Biochemist: The target is a molybdenum ABC transporter ATP-binding protein from Hyphomicrobiales.

Target sequence: MGFIPFMQDDAADRVLETVARRLIAKGYRVEGLVQHAENVEGQCCGAVDLEDIVTGKRWQIMQALGAHARGCRLDFNALSDVAVFAEVRIRTQPDLLILNRFGKGEERGGGLRSVFEAAFVADVPILTSVKQPYLDGWQAFSGGLSEPLPADAEAVLTWSCKAIGEARRVRDVA

Starting minibinder: SRERVRRLLEHKLSTAEAQLRAFERAYRDVKRAGGDDAAERLEELRRNIDYFRRVIRNLREKLRRIA

This is the structural model for those sequences.
Amino acid sequence: MGFIPFMQDDAADRVLETVARRLIAKGYRVEGLVQHAENVEGQCCGAVDLEDIVTGKRWQIMQALGAHARGCRLDFNALSDVAVFAEVRIRTQPDLLILNRFGKGEERGGGLRSVFEAAFVADVPILTSVKQPYLDGWQAFSGGLSEPLPADAEAVLTWSCKAIGEARRVRDVA
Amino acid sequence: SRERVRRLLEHKLSTAEAQLRAFERAYRDVKRAGGDDAAERLEELRRNIDYFRRVIRNLREKLRRIA
């Protein structure tokens, strides 16, 4: 597994987008989900969507409750639908799975945790980014089987091609 | 080559087994100590144990196929 550690900027997201686009253009089978979060000033949470990078399909998984009701509603049915969708795609043995975030939800066993697990068990290379507060949870999940990557498209692309080549070689002989 | 793949899978297996042992030790230690958040920590450790057992099983099966 590869991961881009970050603090607060969006450089990791731009790198992941660039790498996905370049791998697809080269004919690699890339699957993935992009988490989009809306930060709303004066609220403790914002809307969260998941987008499939191949089809552009979106699921709203967190909805901000109106201006008079404070809080957000997590849509467990939407999360379940996303997990089923992603697991079906993982069973086709893609070359790479890109999930742009491993965070608080995944650390606590929710969110896309089951998708990360399914890919890891299926030996599908995973590329993600991890915000600094969640690095310990990521280390527990990855178990020393991950490599930190810089927010640099060429470095991440080089790692991705190496990881894809290794996974293909394993499939060919095992 | 087949040997290079075997060495890669053996390294992954050794690393995953070490991590599973670390989780199993942590589970026993949390269970013994108890505390206000022990149930949540035990649940997290259980999830980690269960998925690493699946990972190890799959790695062992692949190694068996190469043999």
């Amino acid at each position: 597994m590869g991961f881009i550690p970050f603090m607060q900027d969006d450089a990791a997201d731009r790198v992941l987008e660039t790498v996905a686009r370049r791998l697809i253009a080269k004919g690699y089978r890339v699957e993935g989900l992009v988490q989009h979060a809306e930060n709303v000033e004066g609220q403790c949470c914002g809307a969260v969507d998941l987008e499939d990078i191949v089809t552009g399909k979106r699921w709203q998984i967190m909805q901000a409750l109106g201006a008079h009701a404070r809080g957000c509603r997590l849509d467990f049915n939407a999360l379940s639908d996303v997990a089923v969708f992603a697991e079906v795609r993982i069973r086709t043995q893609p070359d790479l799975l890109i999930l742009n975030r491993f965070g608080k939800g995944e650390e606590r066993g929710g969110g896309l945790r089951s998708v990360f697990e399914a890919a890891f068990v299926a030996d599908v290379p995973i590329l993600t980014s991890v915000k600094q507060p969640y690095l310990d949870g990521w280390q527990a999940f990855s178990g020393g089987l991950s490599e930190p990557l810089p927010a640099d498209a060429e470095a991440v692309l080089t790692w991705s091609c190496k990881a894809i080549g290794e996974a293909r070689r394993v499939r060919d002989v095992a | 080559s087949r040997e290079r793949v075997r060495r890669l899978l053996e390294h992954k297996l050794s690393t995953a087994e070490a991590q599973l042992r670390a989780f199993e030790r942590a589970y026993r230690d949390v269970k013994r100590a108890g505390g206000d958040d022990a149930a949540e920590r035990l649940e997290e450790l259980r999830r980690n144990i269960d998925y690493f057992r699946r990972v190890i099983r799959n790695l062992r099966e692949k190694l068996r196929r190469i043999a």

None of these binders has been made or tested; structures and binding effects alike are predictions.

The starting binder is our template. Are V to K at position 5, L to E at 8 and F to Y at 23 worthwhile? These first-helix residues touch the target's R169/V170/V173, E166 and A140, respectively.

Structural biologist: Probably not; predicted binding falls sharply, and no reliable pose emerges. The new charges may clash with target R169 and E166.

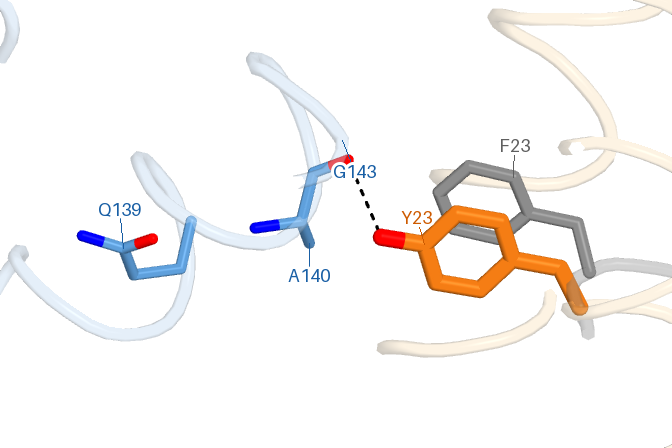
F to Y at position 23 near target A140, with the old side chain gray, the new orange and target residues blue. In every panel, a dashed line is a polar contact in that particular model; only those that persist from model to model count as bonds in the text.

Biochemist: Does Q to N at 19, R to M at 47 and N to D at 48 strengthen binding? Q19 touches target G143; on the second helix, R47 hydrogen-bonds to target R108's backbone, and N48 to target R113.

Structural biologist: No, predicted binding is much weaker. N19 hydrogen-bonds to target G143 and D48 pairs with R113, but the R108 bond goes and binder F52 leaves target F141. Lost packing may outweigh the polar gains.

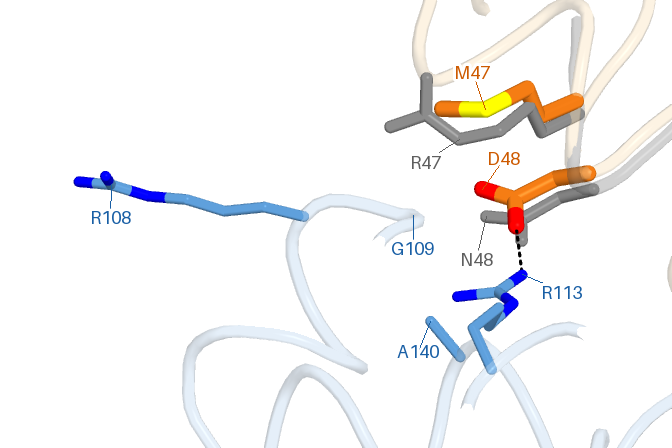
R to M at 47 and N to D at 48, near target R108 and R113.

Biochemist: Gain or loss for K to M at 12, R to H at 47, Y to L at 51 and V to K at 55? On the target, K12 pairs with D123, R47 bonds to R108, and Y51 and V55 touch F120.

Structural biologist: A large predicted loss, with no dependable pose. Removing a salt bridge and burying lysine against phenylalanine could both hurt.

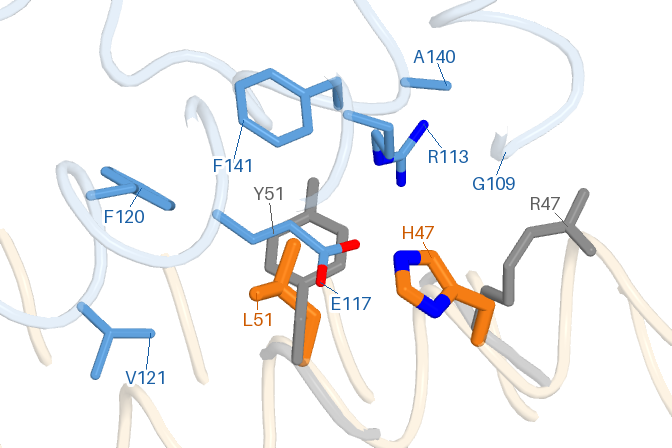
Y to L at 51 and R to H at 47, overlaid on the template's pose near target F120 and G109.

Biochemist: Tell me what R to D at 4, V to E at 5, K to Y at 12 and R to M at 54 do. R4 has no steady contact, V5 touches target V170, and K12 and R54 pair with target D123 and E117.

Structural biologist: They greatly lower predicted affinity, leaving the pose uncertain. Both salt bridges lose their positive partner, a plausible cause.

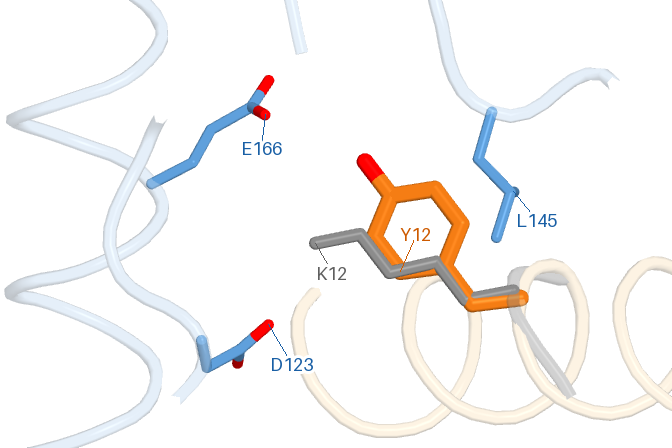
K to Y at 12, overlaid on the template's pose near target D123.

Biochemist: Rate T to N at 15, D to E at 29 and Y to L at 51. T15 touches target G144 and L145, D29 nothing steadily, and Y51 target E117, F120 and F141.

Structural biologist: Positive, by prediction; this becomes the template. N15 keeps L145, E29 stays free, and L51 keeps all three partners. Binder R54 trades target E117 for V121. Leucine may fit the aromatic patch better, though no edit is isolated.

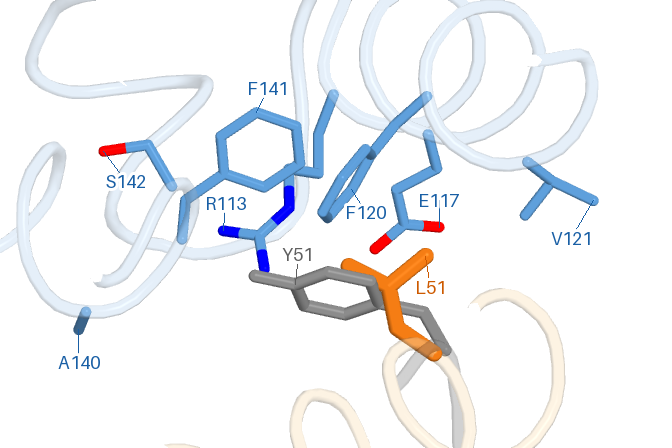
Y to L at 51, near target E117, F120 and F141.

Biochemist: What happens with I to V at 66, which rests on target V173 and A174?

Structural biologist: Predicted affinity holds steady, so the template stays. Valine reaches both, suggesting the extra carbon is dispensable.

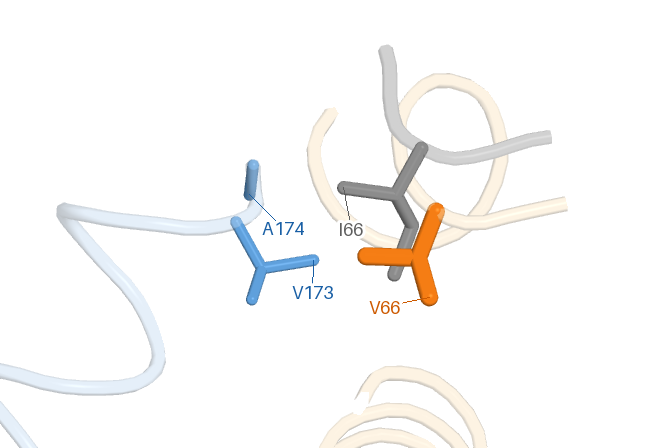
I to V at 66, near target V173 and A174.

Biochemist: Is R to L at 47, now against target G109, worthwhile?

Structural biologist: Probably, yes. A gain is predicted, and we keep it. Leucine still touches G109, while binder E40 and R54 form salt bridges with target R108 and E117, although binder E44 nears the like-charged E107. Removing a positive charge near target R108 and R113 may ease repulsion.

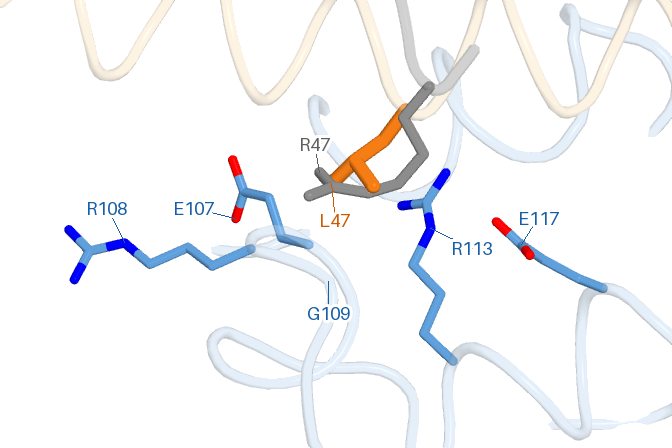
R to L at 47, near target R108, G109 and R113.

Biochemist: Does R to V at 2, N to I at 15 and N to L at 48 strengthen binding? The originals meet target V173, L145 and R113, respectively.

Structural biologist: No, predicted binding is far weaker, without a trustworthy pose. Leucine's side chain cannot hydrogen-bond to R113, which may contribute.

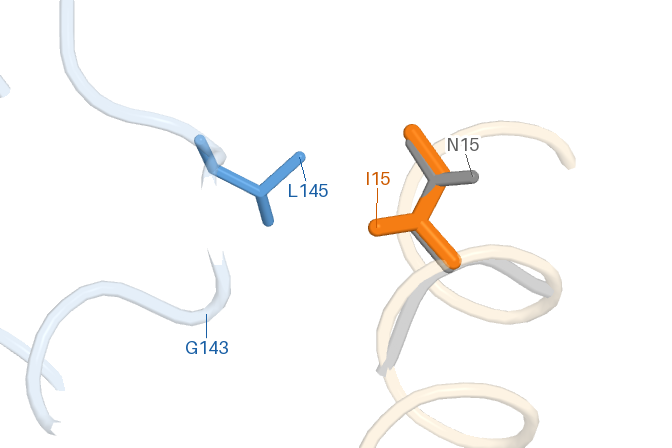
N to I at 15, overlaid on the template's pose near target L145.

Biochemist: Gain or loss for Q to R at 19, L to H at 47, N to S at 48 and N to S at 58? The originals meet target G143, G109, R113 and V121's backbone, respectively.

Structural biologist: A predicted loss. R19 adds target L145 and S58 keeps its bond, but H47 only grazes target R113, and S48 A140. The bonds to target R108, R113 and E117 vanish, probably explaining it.

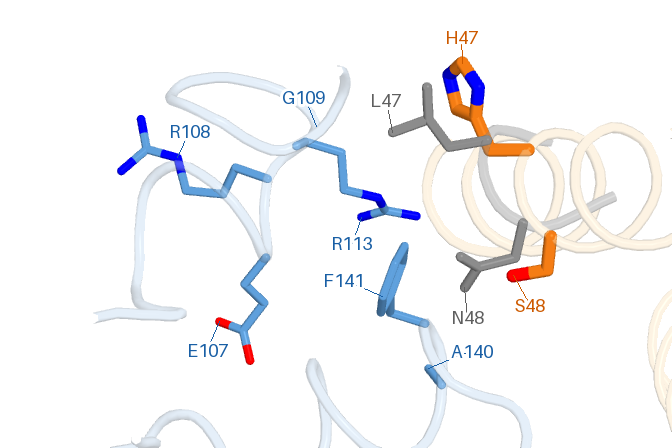
L to H at 47 and N to S at 48, near target R113 and A140.

Biochemist: Tell me what F to L at 52 does. The ring lies against target F120, F141 and G143.

Structural biologist: It lowers predicted affinity. Leucine makes no steady contact, and binder K12, N15 and V55 each lose one. Apparently this site needs the ring's reach.

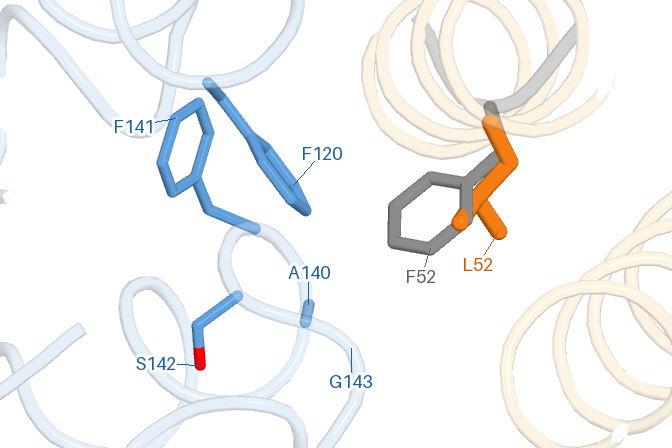
F to L at 52, near target F120, F141 and G143.

Biochemist: Rate V to P at 5, K to E at 12, N to D at 48 and I to W at 66. V5 and I66 touch target V173; K12 and N48 bond to target D123 and R113.

Structural biologist: Strongly negative, most likely, with no credible pose. Proline may disrupt the helix, and glutamate could repel D123.

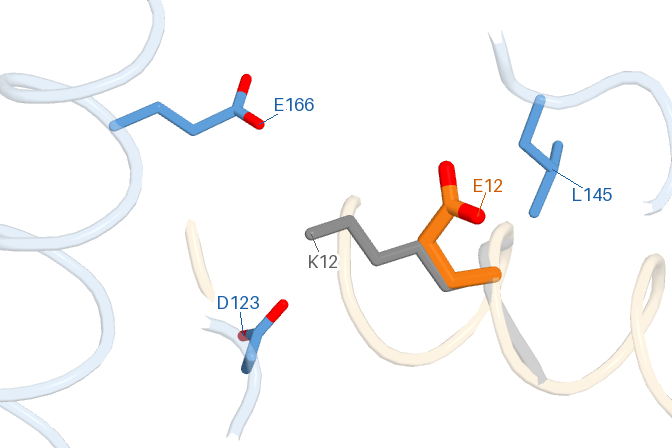
K to E at 12, overlaid on the template's pose near target D123.

Biochemist: What happens with R to M at 2, L to K at 47 and R to A at 65? The originals touch target V173, G109 and, marginally, A174.

Structural biologist: Predicted affinity falls steeply. M2 keeps V173, but K47 and A65 lack steady contacts, and the bridges to target R108 and E117 disappear. Positive charge at 47 again looks unfavorable.

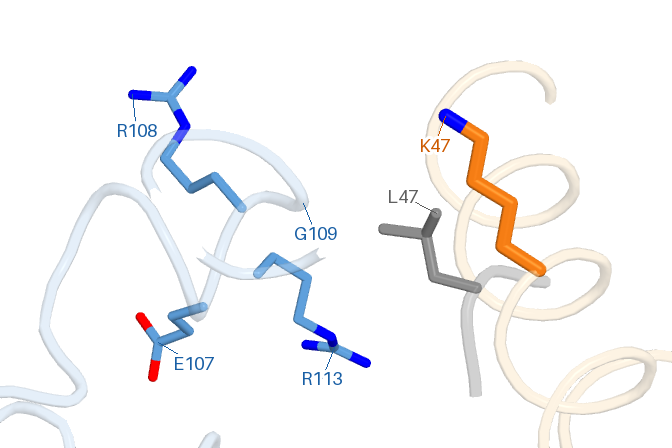
L to K at 47, near target R108 and R113.

Biochemist: Are L to I at 8, Q to H at 19, F to Y at 23 and I to A at 66 worthwhile? The originals touch target E166, G143, A140 and V173/A174, respectively.

Structural biologist: Not for binding; little change is expected, and the template stays. I8 keeps E166, while H19 and Y23 add hydrogen bonds to the G143 and A140 backbones. A66's thinner contact may offset those.

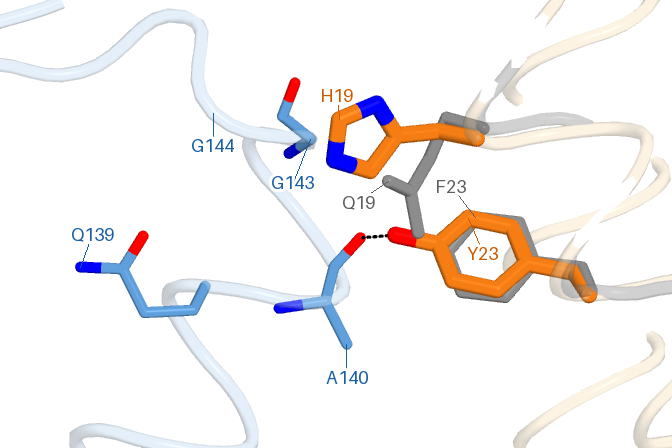
F to Y at 23 and Q to H at 19, near target A140 and G143.

Biochemist: Does N to W at 15, E to W at 40 and V to I at 55 strengthen binding? N15 touches target L145, E40 pairs with target R108, and V55 touches target F120 and V121.

Structural biologist: No, predicted binding is much weaker and the pose unresolved. Crowding and a lost salt bridge are plausible reasons.

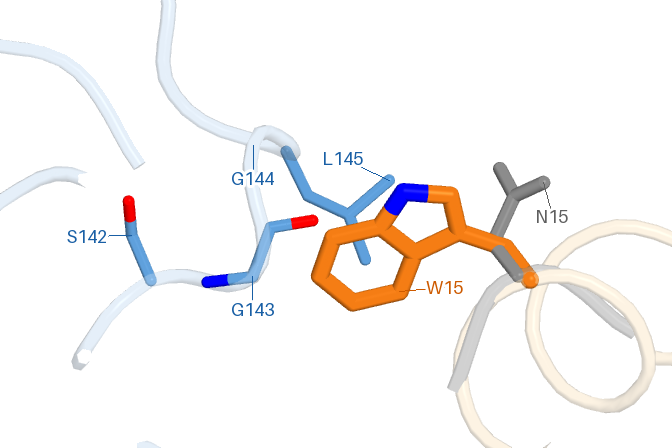
N to W at 15, overlaid on the template's pose near target L145.

Biochemist: Gain or loss for F to Y at 52, R to N at 54, N to L at 58 and R to L at 65? On the target, F52 touches F120 and F141, R54 pairs with E117, N58 bonds to V121, and R65 grazes A174.

Structural biologist: A large predicted loss, with no convincing pose. Giving up the polar links at 54 and 58 may be responsible.

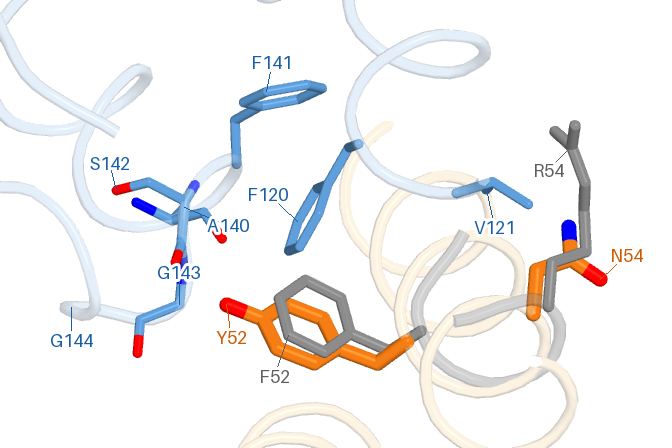
F to Y at 52 and R to N at 54, overlaid on the template's pose near target F120 and V121.

Biochemist: Tell me what N to Q at 15, F to Y at 52, N to S at 58 and R to E at 60 do. The first three meet target L145, F120/F141/G143 and V121; R60 has no steady partner.

Structural biologist: They raise predicted affinity, and we keep them. Q15 and S58 preserve their contacts, E60 stays free, and binder K12 gains target L145. Y52 retains the aromatic packing and hydrogen-bonds to the backbone of target F141, S142 and G143. Its hydroxyl may help, but it didn't rescue the previous variant, and credit remains shared.

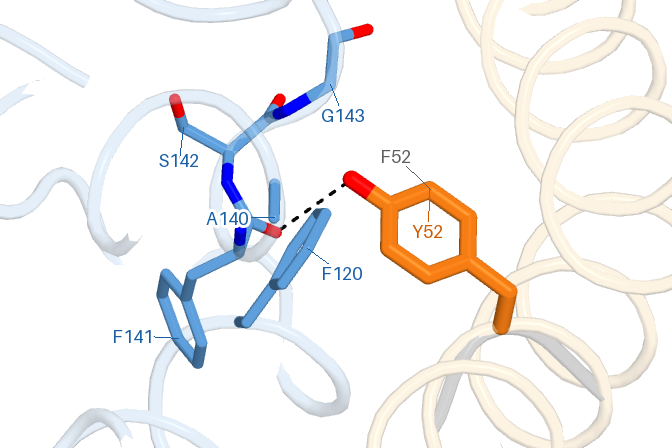
F to Y at 52, near target F141, S142 and G143.

Biochemist: Which design is best overall?

Structural biologist: This last one, predicted to bind far better than the start: SRERVRRLLEHKLSQAEAQLRAFERAYREVKRAGGDDAAERLEELRLNIDLYRRVIRSLEEKLRRIA

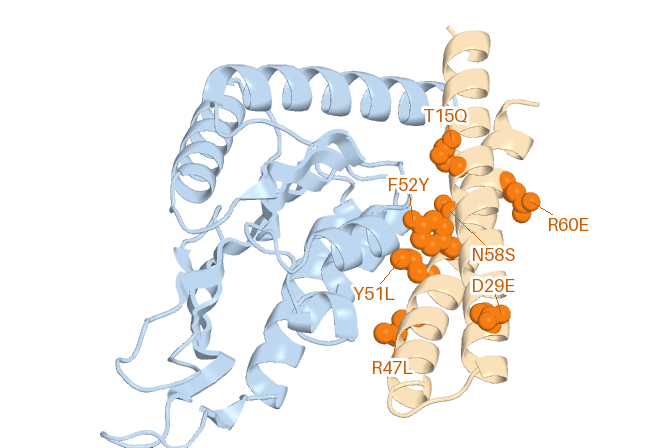
The final complex, with the target pale blue, the binder pale orange and changed side chains as orange spheres.

Biochemist: What does this target want?

Structural biologist: The predictions favor a hydrophobic center: an aromatic ring at binder position 52, with L51 and V55, against target F120, F141 and V121. Binder V5 and L9 cover target V170, while position 66 tolerates valine. Around these, binder K12 and K62 pair with target D123, R54 with E117, and E40 and E44 with R108. Polar side chains at 48 and 58 hydrogen-bond to target R113 and V121, with asparagine preferred at 48.

They favor leucine over positive charge at 47, and disfavor leucine at 52. Replacing V5, K12, N48 or V55, or putting large hydrophobic residues at 15, also looks risky, though that evidence comes only from combined edits.